Design review of a minibinder against a LytTR family regulator

The target was a LytTR family transcriptional regulator from Spirosoma. Its site comprised an exposed β-strand and the neighbouring surface, including the end of a helix and the loop after it. All structures here were generated by a model, and the effects on binding were predicted from them rather than measured.

Target sequence: MTTLNVAGLENPIALESIVWIQGDRNYARIYFSNRPTYLATQTLKWFDEQLPSFIRIHKSALINPRYVVGFEQEVSRVAQVLLRTGHRLPVSRRRIDAVRAELGISPFNSFKSSTSQHDKES

Starting binder, 92 residues: MLAKINIKKFMEQLEKKELTIKLKDGKIVELSKEHVEKLREVIKELMKENRVKEMLMGPEAKGDYILLHIRIEYINKNGKERIADIYFIIRR

Predicted structure:
Amino acid sequence: MTTLNVAGLENPIALESIVWIQGDRNYARIYFSNRPTYLATQTLKWFDEQLPSFIRIHKSALINPRYVVGFEQEVSRVAQVLLRTGHRLPVSRRRIDAVRAELGISPFNSFKSSTSQHDKES
Amino acid sequence: MLAKINIKKFMEQLEKKELTIKLKDGKIVELSKEHVEKLREVIKELMKENRVKEMLMGPEAKGDYILLHIRIEYINKNGKERIADIYFIIRR
Repeated sequence: MTTLNVAGLENPIALESIVWIQGDRNYARIYFSNRPTYLATQTLKWFDEQLPSFIRIHKSALINPRYVVGFEQEVSRVAQVLLRTGHRLPVSRRRIDAVRAELGISPFNSFKSSTSQHDKES
Repeated sequence: MLAKINIKKFMEQLEKKELTIKLKDGKIVELSKEHVEKLREVIKELMKENRVKEMLMGPEAKGDYILLHIRIEYINKNGKERIADIYFIIRR
């Protein structure tokens, strides 16, 4: 559905209001688009299980794809997701390929624009 | 799918915070100010200690959004060639 019940909050929260969730050991901090953060007693794993449409980009970060405005990658190892709120969140090296797939981005290739010429002489 | 772009003209567009792209079907899409500002920030930070050799751009329609791929080929401060990829997700 479109809402989530979180222990400690009186009313269900709309999924569209959740920008991302930051894990902190056994707690999770919910970042909203329209209100202050909330420190929940549930784990990031619990939220990951409740929110299959969200993307796990890091051991401590679960993002709402509706707020993703961009993805940047330098070489094969350094990548970040850009959120509409201005946040720039790192993507774990091991998760880069999965995150690219979730965002509809083709597999990374390092092929330079000028290296495909057959018969080219230097 | 990526096509080379004129770096100088592209940077001028970013400074004006007005960037449009042309899709294969001829439609023109204007990037939001947020996308343009973020792109400008990323490129300026890269150029701070690096020399950009080539920029390529390629839009790709993905159903209900457009994926804009920008590839920057540059030389770092150690003289080594590097590639940075930037993908923007533009929702319709």

At the start, the binder's fifth strand ran alongside the exposed target strand. Binder Ile83, Asp85, Tyr87 and Ile89 made backbone hydrogen bonds with target Val75, Gln73, Phe71 and Val69, respectively. Each step below altered the best design so far and was compared with it.

Step 1. Ile89→Lys changed a fifth-strand residue whose side chain rested against target Val68 and Leu103. For the binder in complex with the target, this was predicted to be a strongly affinity-reducing change, and it was dropped. The variant could not be placed on the target with confidence. A charge in place of a branched hydrocarbon probably suited this nonpolar patch poorly.

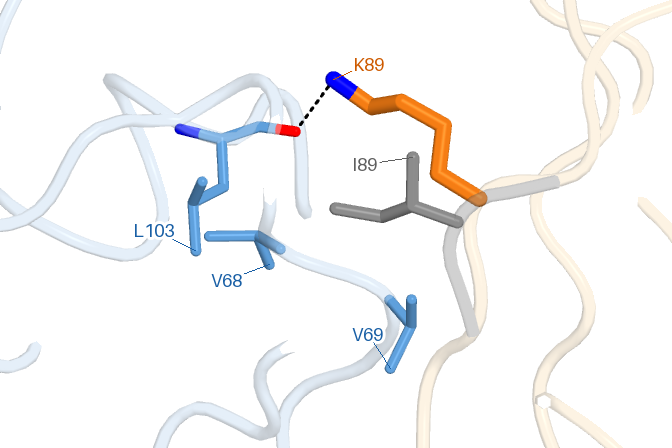
Binder Ile89→Lys beside target Val68, Val69 and Leu103, with the old side chain gray, the new one orange and the target's residues blue. Throughout, dashed lines are the polar contacts of just the one model drawn; the discussion ignores those that don't recur across predictions.

Step 2. Tyr65→Ala removed a fourth-strand side chain that hydrogen-bonded to the backbone of target Leu103. The verdict on predicted binding was that it worsened, so tyrosine stayed. Alanine held no lasting contact and the binder shifted, bringing its Phe88 against target Leu82 and its Arg92 to the backbone of target Pro65 and Val68. The tyrosine may have helped set the binder's orientation.

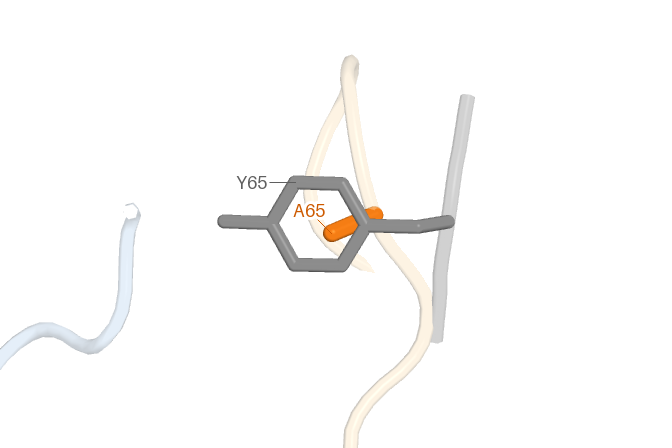
Binder Tyr65→Ala, with the old binder laid onto the new pose and no target residue near enough to draw.

Step 3. Glu81→Asp + Ile89→Tyr altered both ends of the fifth strand. Glu81 had lain against target Lys112 in a salt bridge, while Ile89 touched target Val68 and Leu103. With both in place, the binder was predicted to match the best design so far, and neither was kept. Asp81 preserved the salt bridge. Tyr89 retained the isoleucine's contacts, reached target Gly70 and Ile105, and hydrogen-bonded to the Leu103 backbone, but binder Lys62 and Tyr65 lost their hydrogen bonds. Gains and losses may have cancelled.

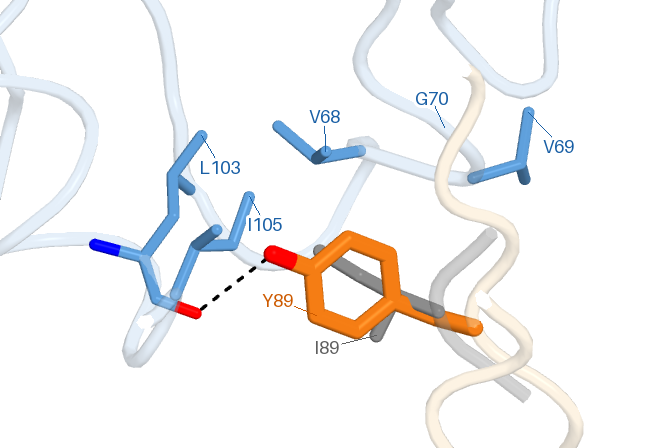
Binder Ile89→Tyr with target Val68, Val69, Gly70, Leu103 and Ile105.

Step 4. Ala84→Lys lengthened a fifth-strand residue that only grazed target Gln73 and Glu74. In the modelled complex, this was a strongly affinity-enhancing change, and it was carried forward. The lysine formed a salt bridge with target Glu74. Since side chains alternate along a strand, target Glu72 and Glu74 shared a face, and a long, positive side chain likely complemented an acidic patch that alanine had left unused.

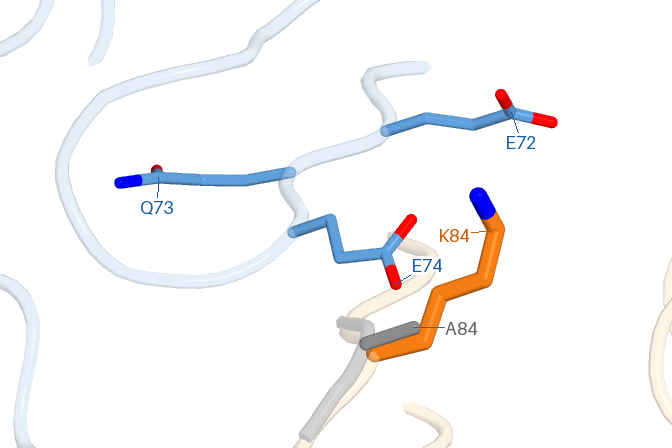
Binder Ala84→Lys with target Glu72, Gln73 and Glu74.

Step 5. Tyr87→Leu replaced a fifth-strand ring that lay against target Phe71 and Ile105 and hydrogen-bonded to target Arg100. Predicted binding worsened greatly, and tyrosine was retained. Leucine kept the backbone pairing and both nonpolar partners but lost the bond to Arg100. Binder Lys62, Arg71 and Glu73 also lost contacts, although Asp85 gained one with target Phe108. Hydrophobicity alone seemed insufficient here, though the ring's contribution could not be separated from the hydroxyl's.

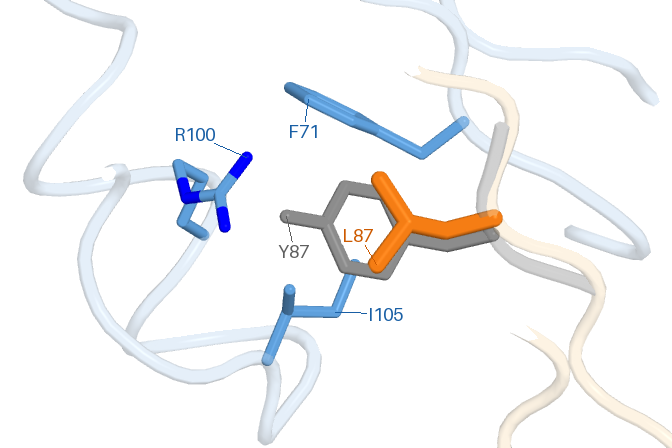
Binder Tyr87→Leu with target Phe71, Arg100 and Ile105.

Step 6. Glu73→Gln neutralized a fourth-strand residue that touched target Lys112 and Ser113 and hydrogen-bonded to the serine. With glutamine in place, the binder appeared in the prediction to equal the best design so far, which stood. Gln73 had no persistent target contact, suggesting that the glutamate's interactions with this loop were worth little.

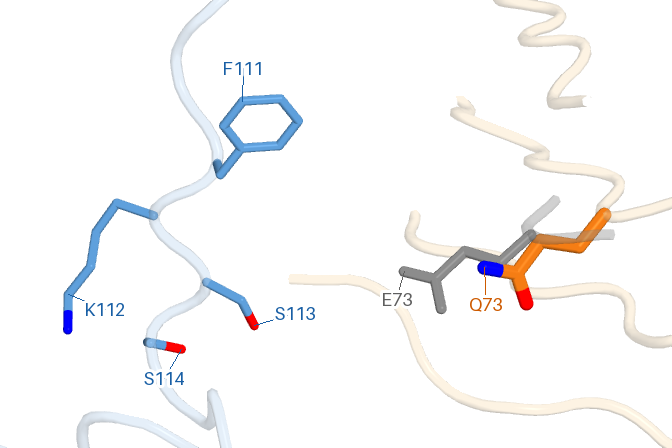
Binder Glu73→Gln with target Phe111, Lys112, Ser113 and Ser114.

Step 7. His35→Glu changed a residue in the binder's second helix that just brushed target Val69. It was computed to be an affinity-enhancing change and was kept. Glu35 itself made no regular contact with the target, while binder Arg91 gained a hydrogen bond to the backbone of target Val68. The benefit may have been indirect, as the contacts did not establish a cause.

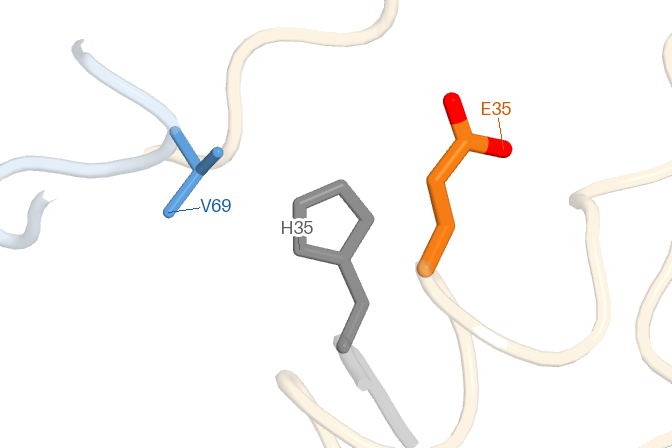
Binder His35→Glu with target Val69.

Step 8. Ile21→Val trimmed a first-strand residue that had no lasting contact with the target. The predicted binding verdict was steady, and isoleucine stayed. Valine did not engage the target either, and such a conservative swap outside the interface probably disturbed little.

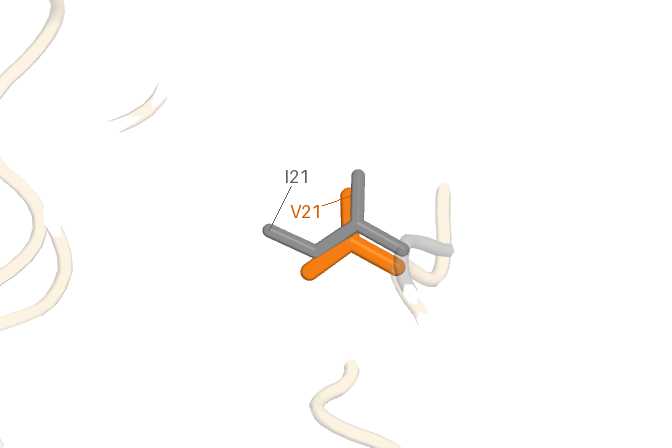
Binder Ile21→Val, with no target residue close enough to be shown.

Step 9. Ile83→Glu put an acid at a fifth-strand position that by then leaned on target Lys112. The variant was expected to bind about as well as the best design so far and was set aside. Glu83 only skimmed target Glu74, Ser110 and Lys112. Binder Glu73 lost its bond to the backbone of target Ser113, and binder Glu81 its salt bridge with Lys112, again suggesting that these loop contacts were dispensable.

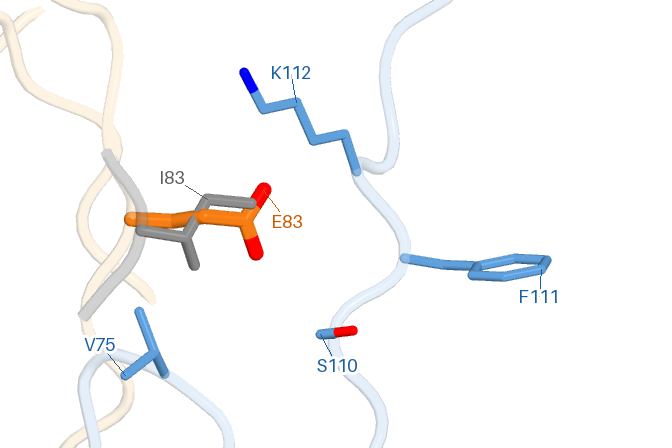
Binder Ile83→Glu with target Val75, Ser110, Phe111 and Lys112.

Step 10. Lys84→Ala + Phe88→Thr changed two fifth-strand residues. Lys84 was at this point salt-bridged to target Glu72, and Phe88 covered target Val69. Together they were predicted to reduce affinity sharply, and both were discarded. No reliable bound arrangement emerged. Losing the lysine plausibly hurt, given step 4, but earlier designs had docked with Ala84, so losing the aromatic ring may also have mattered. Its share was not isolated.

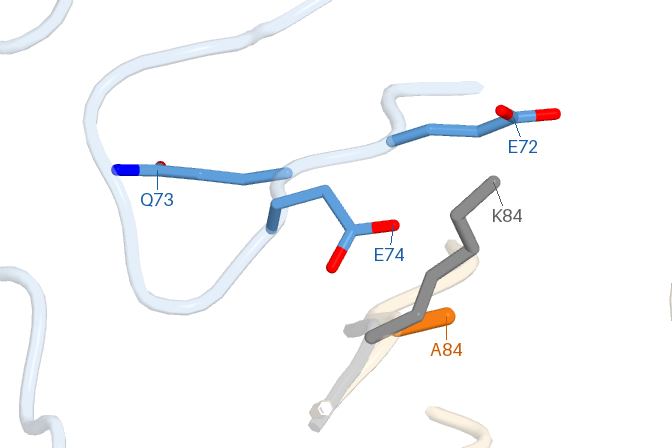
Binder Lys84→Ala with target Glu72, Gln73 and Glu74, the variant laid onto the earlier design's pose.

Step 11. Arg91→Ile replaced a loop residue near the binder's C-terminus that touched target Arg66 and hydrogen-bonded to the backbone of target Pro65 and Val68. Computed binding worsened, so arginine remained. Isoleucine made only glancing contact with target Arg84. Its short, nonpolar side chain could not donate hydrogen bonds to backbone carbonyls, which likely explained the loss.

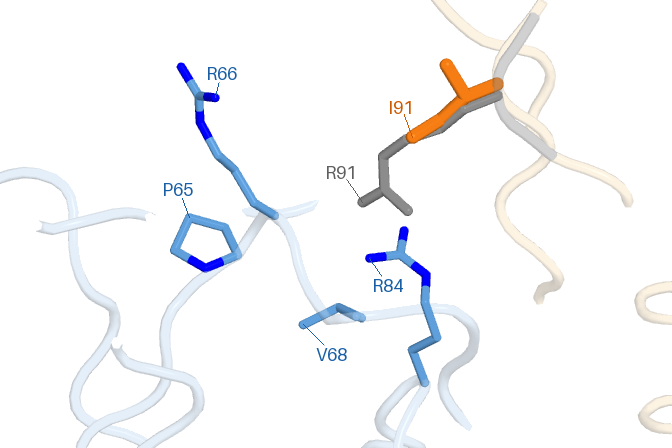
Binder Arg91→Ile with target Pro65, Arg66, Val68 and Arg84.

Step 12. Lys38→Thr + Leu39→Val shortened adjacent residues in the second helix. Lys38 had lightly touched target Arg84, Thr85 and Gly86, and Leu39 had no consistent target partner. With the pair in place, the binder was predicted to outbind the best design so far, and both were carried forward. Thr38 settled against target Val69, while Val39 stayed out of contact. Binder Glu45 gained a salt bridge with target Arg88, as binder Glu73 and Glu81 lost bonds to target Ser113 and Lys112. Smaller side chains may have let the helix sit better, but neither change could be credited alone.

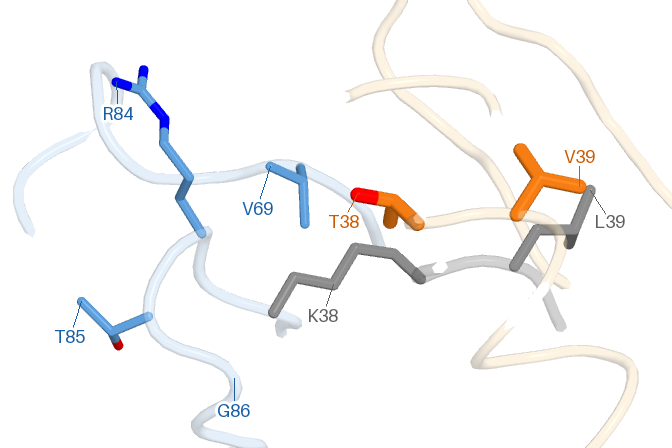
Binder Lys38→Thr + Leu39→Val with target Val69, Arg84, Thr85 and Gly86.

Step 13. Lys62→Ile + Ile89→Lys exchanged residue types between the third and fifth strands. Lys62 had hydrogen-bonded to the backbone of target Gly104, and Ile89 lay against target Val68 and Val69. The variant was modelled as affinity-reducing and was not kept. Ile62 touched Gly104 without the hydrogen bond, and binder Glu60 gained a bond to target Ser106. Lys89 still paired with and touched Val69 and bonded to the backbone of target Pro65, but it left Val68. Lysine could thus be accommodated here, though lost nonpolar contact, the change at position 62 or both may have carried a cost.

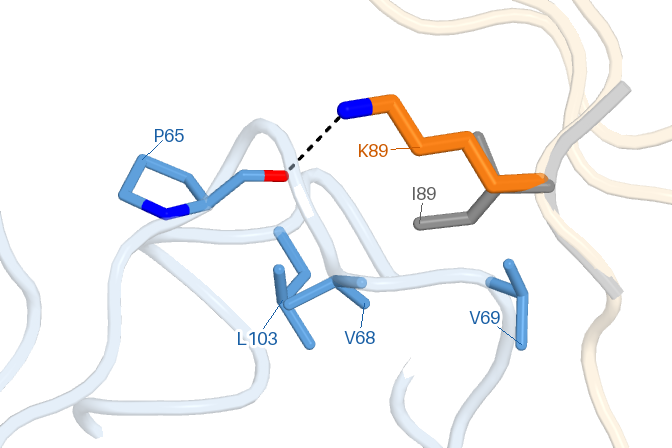
Binder Ile89→Lys with target Pro65, Val68, Val69 and Leu103.

Step 14. Glu34→Val removed a second-helix acid that lay against target Arg84 and formed a salt bridge with it. Predicted binding held steady, and glutamate was left in place. Valine found no stable partner on the target. The bridge probably offered little net gain, as is common for charge pairs exposed to water.

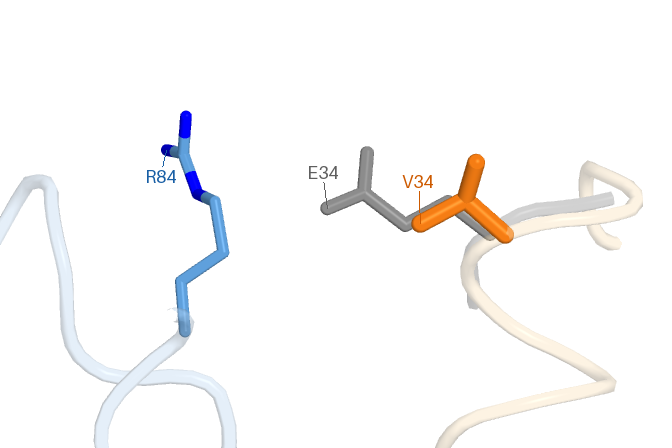
Binder Glu34→Val with target Arg84.

Step 15. Lys84→Arg changed the fifth-strand residue that bridged to target Glu72 and rested on target Glu74. With arginine in place, the modelled binder appeared to match the best design so far, so lysine stayed. Arg84 formed its salt bridge with Glu74. A positive charge within reach of the acidic pair seemed to matter more than which side chain supplied it.

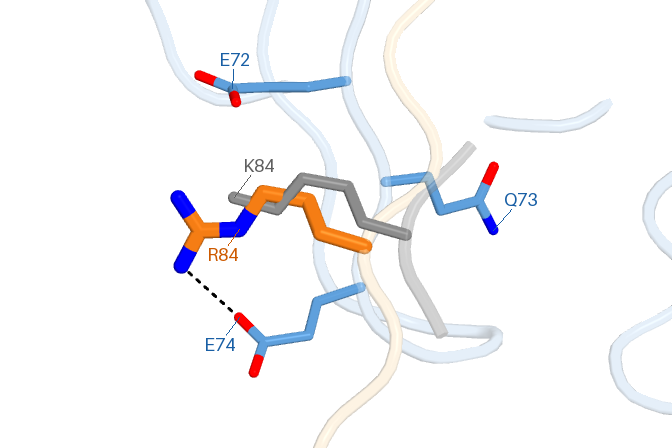
Binder Lys84→Arg with target Glu72, Gln73 and Glu74.

Step 16. Glu73→Arg reversed the charge of a fourth-strand residue that no longer held any regular target contact. This was predicted to be an affinity-neutral change and was not adopted. Arginine also stayed unengaged. Together with step 6, this suggested that the position was largely indifferent to charge.

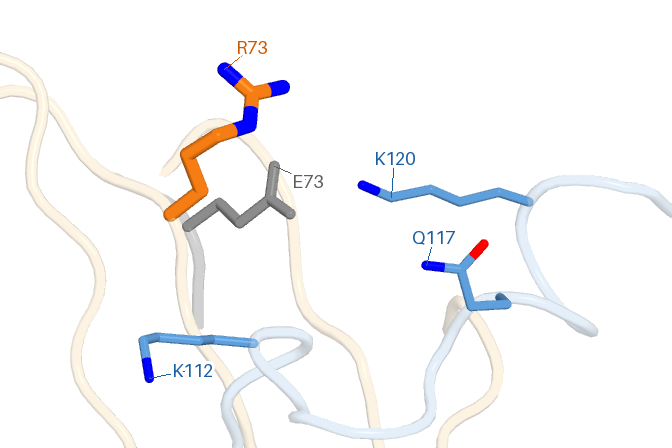
Binder Glu73→Arg with target Lys112, Gln117 and Lys120.

Step 17. Glu34→Phe put an aromatic ring in place of the second-helix acid paired with target Arg84. The computed verdict on binding was steady, and the change was left out. Phenylalanine lay against target Val69 and Arg84. Since valine had done about as well without such contacts, neither the ring nor the salt bridge seemed to add much.

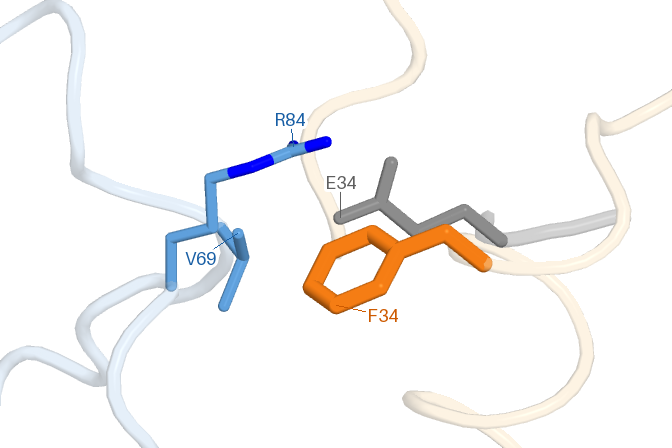
Binder Glu34→Phe with target Val69 and Arg84.

Step 18. Asp85→Glu lengthened a fifth-strand residue whose backbone paired with target Gln73. With this change, the binder was predicted to perform on a level with the best design so far, and aspartate was retained. The pairing persisted, presumably because a bond between main chains depended little on an extra methylene in the side chain.

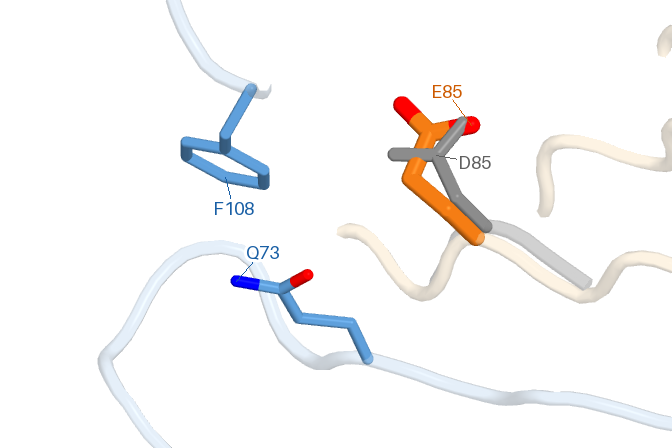
Binder Asp85→Glu with target Gln73 and Phe108.

Step 19. Arg71→Glu reversed a fourth-strand charge that by then had only marginal contact with target Phe111. In the computed complex, this was an affinity-neutral change, and it was not taken forward. Glu71 formed a salt bridge with target Lys112, but gaining a contact on this stretch of loop apparently mattered as little as losing one.

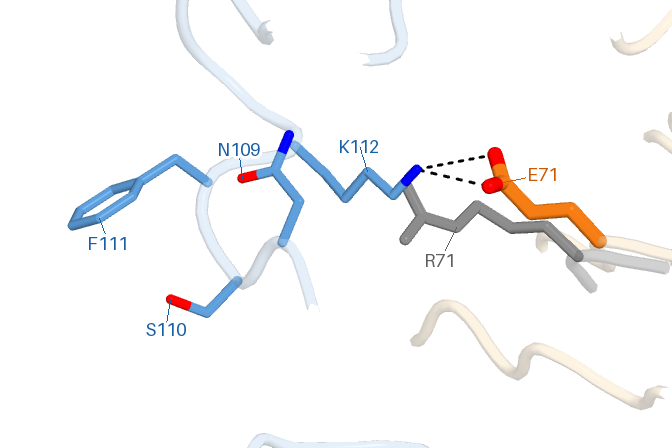
Binder Arg71→Glu with target Asn109, Ser110, Phe111 and Lys112.

The best design overall came from step 12 and carried His35→Glu + Lys38→Thr + Leu39→Val + Ala84→Lys. Its interface was modelled with confidence, and its predicted binding was far better than that of the start.

Final binder sequence: MLAKINIKKFMEQLEKKELTIKLKDGKIVELSKEEVETVREVIKELMKENRVKEMLMGPEAKGDYILLHIRIEYINKNGKERIKDIYFIIRR

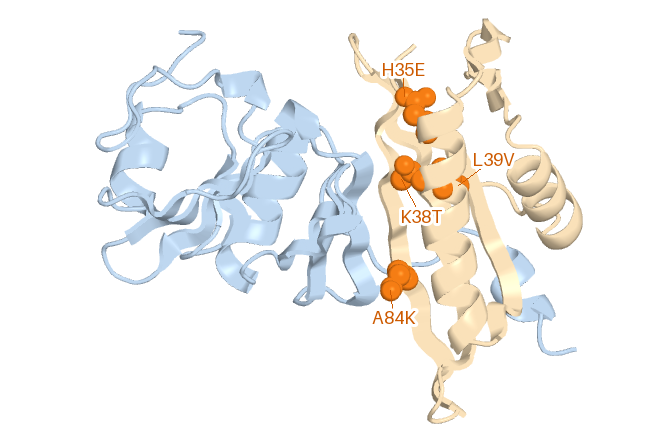
The whole final complex, with the target pale blue, the binder pale orange and the side chains that differ from the start as orange spheres.

The predictions favored a binder that paired its fifth strand with the backbone of target Val69, Phe71 and Gln73 and matched the chemistry on either side. Binder position 84 did best with lysine or arginine facing target Glu72 and Glu74. Position 87 favored tyrosine, which both covered target Phe71 and Ile105 and bonded to Arg100. Position 89 suited a largely nonpolar residue near target Val68, either isoleucine or, in one paired change, tyrosine.

Around that strand, the predictions favored binder Tyr65 and Arg91, both able to donate hydrogen bonds to the target backbone, and a second helix bearing Glu35 and the Thr38 and Val39 pair. They argued against lysine at binder position 89, leucine at 87, alanine at 65 or 84 and isoleucine at 91, and suggested caution in replacing Phe88. The changes tried at binder positions 21, 34, 71, 73, 83 and 85 made little predicted difference, and salt bridges to target Arg84 or Lys112 brought no evident advantage.